Q: The target is large ribosomal subunit protein eL18 from a Candidatus Bathyarchaeota archaeon.

Target sequence: MRRTGPTNIYTRKLIDLLKKKYRKCGAKIWKITADLLEYPRRKRIEVNVGKISRIYDNLKIKPKILVVPGVVLGHGDIKNPVIVAALKFTKKAKEKIESSGGRCLSLYDAVEINPDGSNTIILR

Starting minibinder: MSFRERLLEIMEEIKSYLSPKDKNANKALDEFVELLKKEASLDELIDALDKLEEEIEKVPSPYFGPMFMLIEQALDILYEAKDEEQ

Predicted starting complex, target first:
């Protein structure tokens, strides 16, 4: 029966990994990320680099990783070197993030680099 | 080649992996192609592609891997097109 959760097997494997990190490390950020990914198609998250830049610039404490549980699009400008983790980046988004000295990570990479979830925020 | 022509080619390749018995997957594929032909919005196409992926996941097929890769390519094309319209 497939009435809840994502239908994509690779996304489901990612969700299982994120929940495992929560169980093992107490990393609440990865559980929250997993929960956001589990909502099937009801609210596909799409975030432009301009929003990333505005949020980042306004934060008093800059995160190590900014997590988007969805797609990062290339509208707007980003000037600070931000490490962004997401399911998907468009070419324009990736070019802008990297040209500003930032990094584009998969969510797998983000969990590997930061398993305890410290200094991480979720943007939607 | 236009992104719509690329999407049609991808849909034809997915169809080649499906059996006529895979009624729900074929229906979802046909609905995607119909939306593409009548120039539906990118958001409508993305929603229809998500439906197609859901139905393909239910198909017991040794070709699931190749079909999923084609779905991901189609999704990339749609998001690139959406980014260009902004």
């Amino acid at each position: 029966m497939r009435r809840t959760g994502p239908t994509n097997i690779y996304t489901r494997k990612l969700i299982d990994l994120l929940k495992k990190k929560y169980r093992k490390c107490g990393a609440k950020i990865w559980k929250i990320t997993a929960d956001l990914l589990e909502y099937p198609r009801r609210k596909r998250i799409e975030v432009n680099v301009g929003k990333i830049s505005r949020i980042y610039d306004n934060l008093k404490i800059k995160p190590k990783i900014l997590v988007v549980p969805g797609v990062v699009l290339g509208h707007g400008d980003i000037k600070n070197p931000v490490i962004v983790a997401a399911l998907k980046f468009t070419k324009k988004a990736k070019e802008k993030i990297e040209s500003s000295g930032g990094r584009c990570l998969s969510l797998y990479d983000a969990v590997e680099i930061n398993p305890d979830g410290s200094n991480t925020i979720i943007l939607r | 080649m236009s992104f719509r022509e690329r999407l049609l080619e991808i849909m034809e390749e997915i169809k080649s992996y499906l059996s006529p018995k895979d009624k729900n997957a074929n229906k979802a594929l046909d609905e995607f192609v119909e939306l593409l032909k009548k120039e539906a919005s990118l958001d409508e196409l993305i929603d229809a592609l998500d439906k197609l992926e859901e139905e393909i996941e239910k198909v017991p097929s040794p070709y699931f891997g190749p079909m999923f890769m084609l779905i991901e390519q189609a999704l990339d094309i749609l998001y690139e097109a959406k980014d260009e319209e902004q």

A: Every structure and outcome here is a computed prediction, with no laboratory measurement behind it.

Q: What's the likely effect of K51R+D76E on the binder?

A: Likely a loss in binding against the starting design, our first reference. Position 51 makes no steady contact either way. On helix 4, D76 forms a salt bridge with target K88 that the longer glutamate loses, a plausible cause.

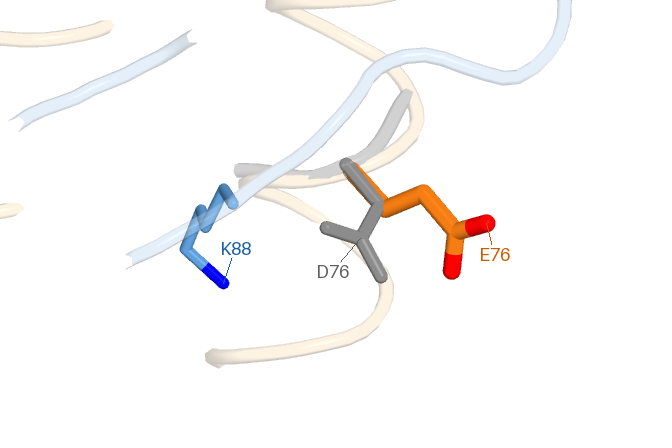
D76E beside target K88, with the old side chain gray, the new one orange and target residues blue. Each close-up shows one of several predicted models, with close polar atoms joined by dashes; some don't hold up in repeat predictions, and the text doesn't count them.

Q: Does I46L+F68Y undermine what the reference does well?

A: No, it is predicted to build on it, and becomes the reference. On helix 3, L46 rests against target R44, which isoleucine only grazes, and binder D43 gains a salt bridge there. On helix 4, Y68 keeps the ring's packing against target N8 and Y10 and adds a hydrogen bond to N8. Either mutation could be responsible.

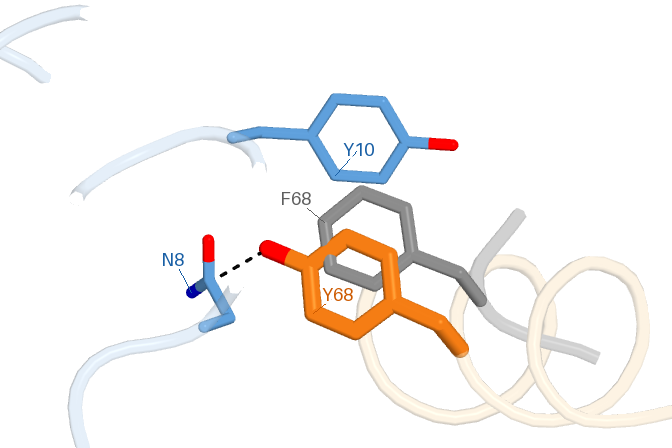
F68Y with target N8 and Y10.

Q: Would Y68H+E72R+Y79F+E80L bind better or worse?

A: Far worse, by prediction, with no reliable placement on the target. In the reference, E72 pairs with target K88, Y79 hydrogen-bonds to target E46, and E80 to the backbone of target K91. The replacements cannot make those bonds, and Y68's contacts are at risk too, so blame cannot be divided.

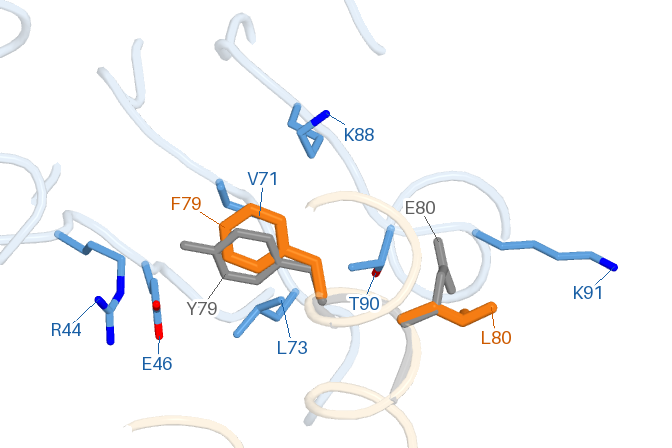
Y79F and E80L laid onto the reference pose, near target E46, V71, T90 and K91.

Q: How does G65K+Y68Q alter recognition of the target?

A: Modelled recognition is about unchanged, and the reference stays. K65 adds just a brush with target Y10, and Q68 only skims target T7 and N8. Binder E72 picks up a hydrogen bond to N8, perhaps compensating for the tyrosine's.

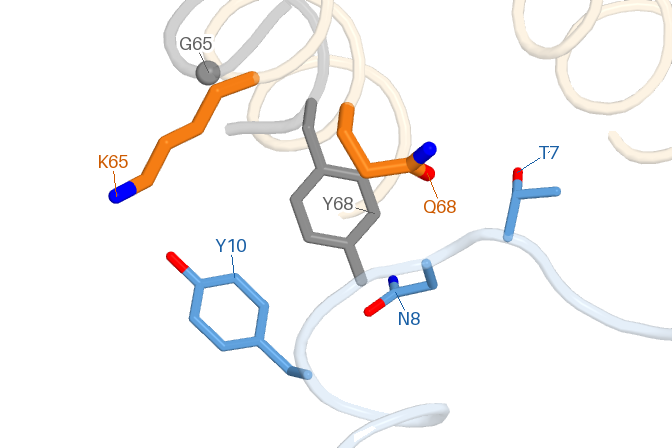
Y68Q and G65K with target T7, N8 and Y10.

Q: What should we expect from L49I+L75G?

A: Probably weaker binding. Glycine gives up L75's packing against target K88 and may loosen helix 4. I49 gains contact with target R41, but helix 3 loses its packing and salt bridges with target R44.

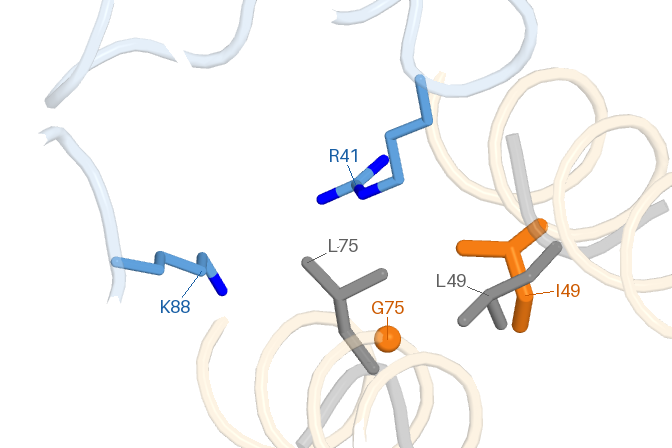
L75G and L49I with target R41 and K88.

Q: Does Y68Q+L75D undercut the reference?

A: No, predicted binding improves, and this mutant becomes the reference. Where leucine leans on target K88, D75 forms salt bridges with target R41, R44 and K88. Q68 lies against target Y10, while helix 3 trades R44 contacts for R41. Since Y68Q alongside G65K changes little, the acid amid positive charges is the likelier contributor.

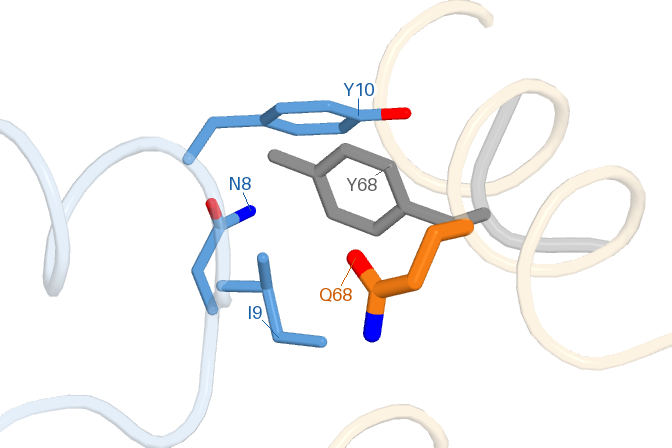
Y68Q with target N8, I9 and Y10.

Q: Would V59I+D75W+D76M+Y79D bind more or less tightly?

A: Much less tightly in the model, and the binder shifts. W75 lies against target R41, but the salt bridges from positions 75 and 76 vanish. D79 swaps tyrosine's packing on target E46 and V71 for a like charge near E46. Loop position 59 makes no steady contact.

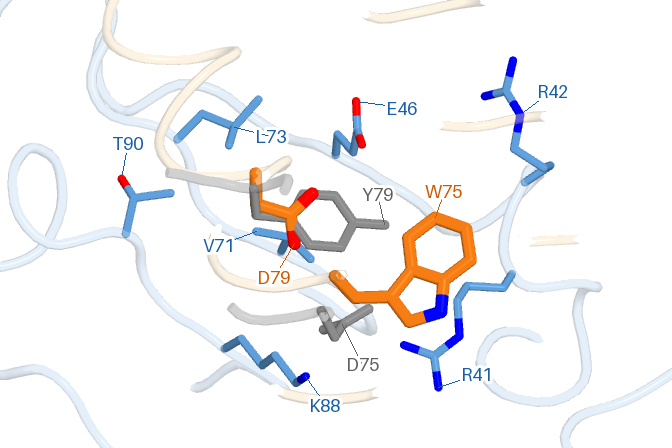
Y79D and D75W with target R41, E46, V71 and K88.

Q: How does L46Y+E53S+E80Q+D83S affect recognition?

A: Predicted recognition worsens sharply, leaving no dependable pose. L46 has little contact to lose, but the three acids have plenty. E53 bonds to target N8 and R41, E80 to target K91's backbone, and D83 to target T90 and G74's backbone. Removing them together probably weakens both helices' hold.

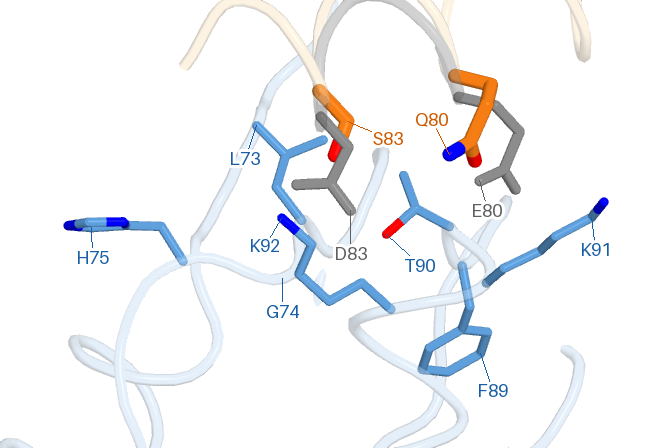
D83S and E80Q with target L73, G74, T90 and K91.

Q: What's the likely effect of Y79S+Q86S?

A: Likely a large loss in binding. Y79 covers target E46 and V71, whereas serine hardly reaches its neighbours. At the binder's tail, Q86 hydrogen-bonds to target N48 and rests on H75, and serine does neither. Both sites seem to need more reach, though neither is changed alone.

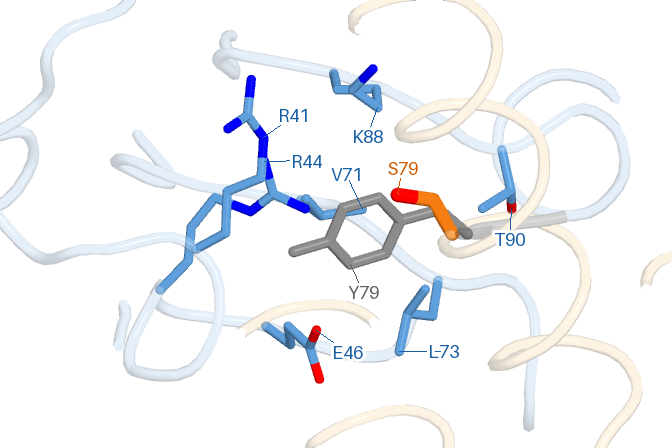
Y79S with target E46, V71, L73 and T90.

Q: Does L49E+D75E undermine the reference's hold?

A: Yes, heavily, according to the prediction. E75 retains the salt bridges with target R41, R44 and K88, so lost charge is not the explanation. E49 gives up leucine's packing on R41, and binder E53 loses its hydrogen bond to target N8. The longer acid may also nudge the helices out of position.

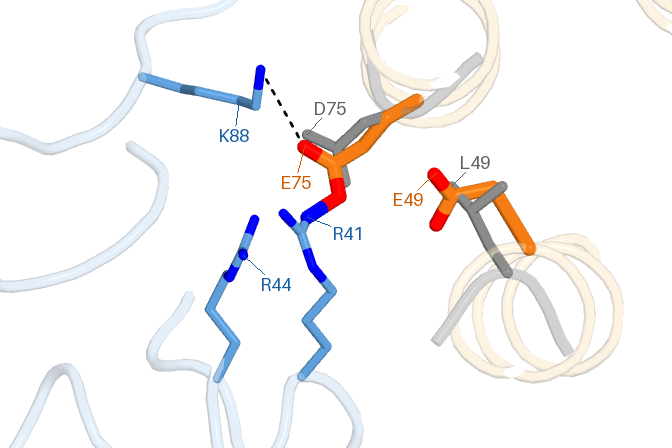
D75E and L49E with target R41, R44 and K88.

Q: Would D75E+D83M bind better or worse than the reference?

A: Far worse, as modelled, without a trustworthy pose. Methionine cannot reproduce D83's hydrogen bonds to target G74 and T90. Yet both mutants carrying D75E fall steeply, so that lengthening may matter too.

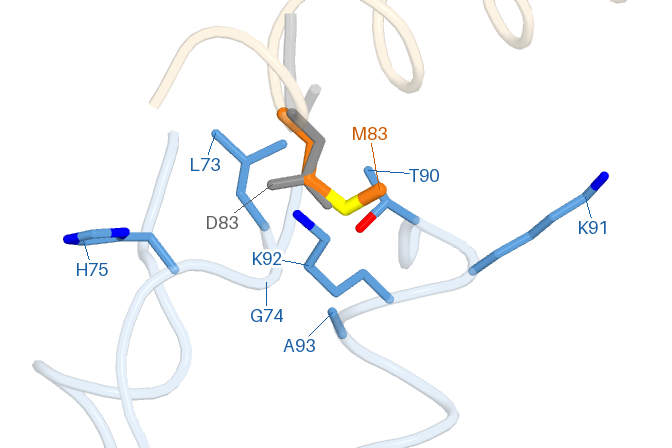
D83M laid onto the reference pose, near target L73, G74, T90 and K92.

Q: How does L49Q+D75W change recognition?

A: Computed recognition is much poorer. Binder positions 49 and 50 lose their hold on target R41. Tryptophan settles against that arginine, but apparently cannot make up for those contacts and D75's salt bridges.

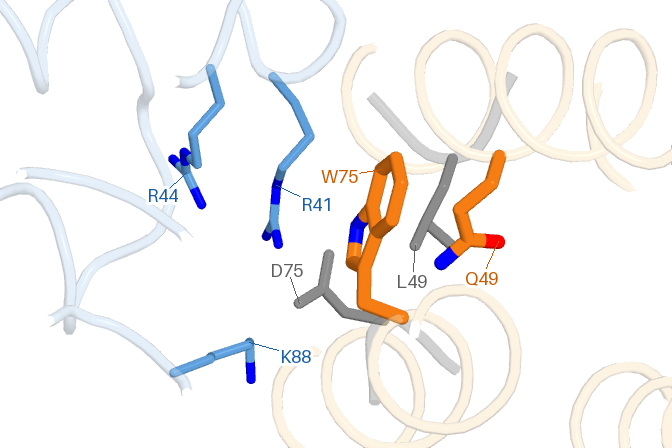
D75W and L49Q with target R41, R44 and K88.

Q: What is L46Q+D47W+E57Q+D76K likely to do?

A: A large drop in binding is predicted. W47 replaces a salt bridge to target R42 with packing, and K76 loses the one to target K88. Q46 still only grazes target R41. New backbone hydrogen bonds, from Q57 to target T7 and K76 to target F89, seem insufficient compensation for making the binder less acidic.

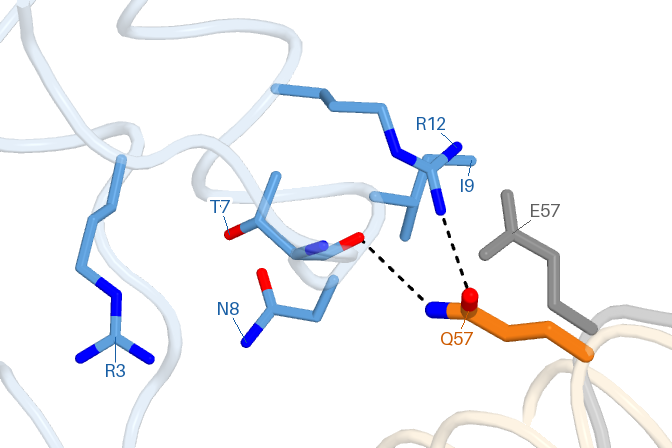
E57Q with target R3, T7, N8 and I9.

Q: Does L46F+K51R+E57Q+L78I undermine the reference?

A: No, it is predicted to bind better, and becomes the reference. F46 packs against target R41, which leucine scarcely reaches, and aromatic rings suit arginine's flat charged group. Q57 adds a hydrogen bond to target T7's backbone, and binder D43 no longer sits near the like-charged target E46. Positions 51 and 78 make no steady contact. No mutation is isolated, and K51R and E57Q also appear in weaker mutants.

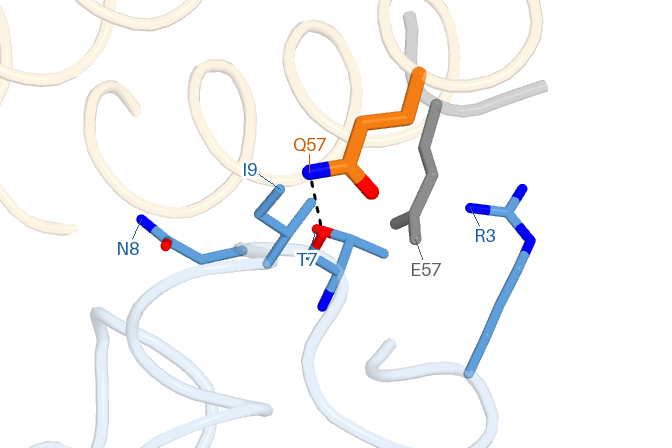
E57Q beside target R3, T7, N8 and I9.

Q: Would F46Y+E72Q bind better or worse?

A: Worse, the model predicts. Y46 keeps the contact with target R41 and adds R42. Q72 still hydrogen-bonds to target N8 but loses the salt bridges with R41 and K88, making the missing charge the likelier cause.

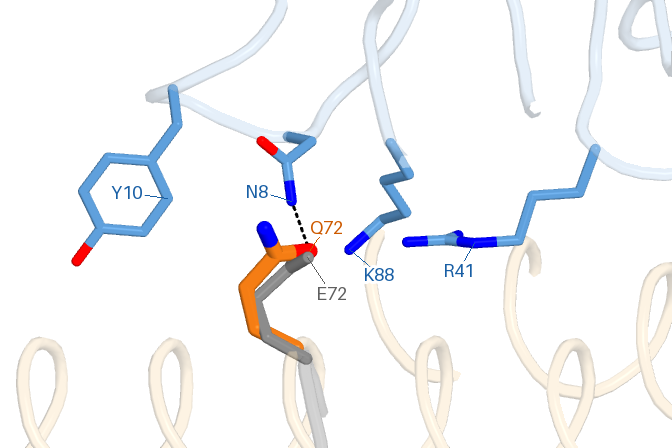
E72Q with target N8, Y10, R41 and K88.

Q: How does D47R+E53Q alter recognition?

A: Predicted recognition deteriorates greatly. R47 loses aspartate's salt bridge with target R42, plausibly through repulsion. Q53 has a hydrogen bond to target R41 in place of a salt bridge, and lets go of target N8. Binder D50 and E72 also lose bonds to R41.

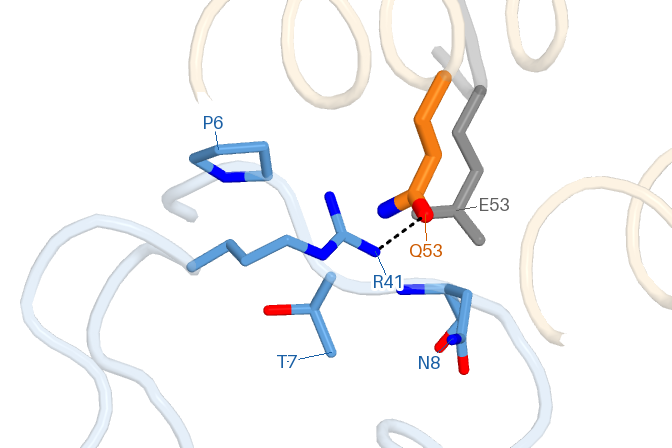
E53Q with target T7, N8 and R41.

Q: Which design comes out best?

A: The L46F+K51R+E57Q+L78I mutant. Relative to the start it carries I46F+K51R+E57Q+F68Q+L75D+L78I, and it is predicted to bind far better, with a confidently modelled interface.

Final sequence: MSFRERLLEIMEEIKSYLSPKDKNANKALDEFVELLKKEASLDELFDALDRLEEEIQKVPSPYFGPMQMLIEQADDIIYEAKDEEQ

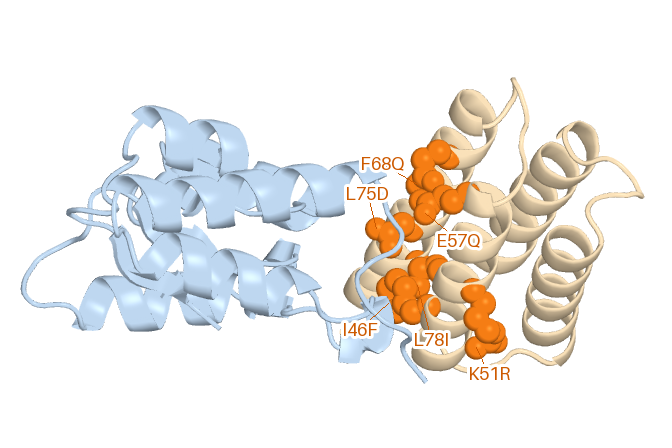
The final complex, with the target pale blue, the binder pale orange and side chains differing from the start as orange spheres.

Q: What does this target want from a binder?

A: The predictions favor an acidic face on helices 3 and 4 against the target's R41, R42 and K88. Binder D47 pairs with R42, D50 and E53 with R41, D76 with K88, and E72 and the short D75 with both R41 and K88. F46 and L49 add nonpolar packing around R41.

At one end, the favored design sets Q57, F64 and Q68 against target T7, I9 and Y10, with position 68 tolerating a ring or an amide. At the other, it keeps a large Y79 over target E46 and V71, and hydrogen bonds from E80, D83 and Q86 to target K91, G74, T90 and N48.

They disfavor neutralising or reversing the acids that meet R41, R42 and K88, lengthening D75 or D76, making position 49 polar, shrinking Y79 and replacing D83. Every mutant combines mutations, so these preferences are inferences.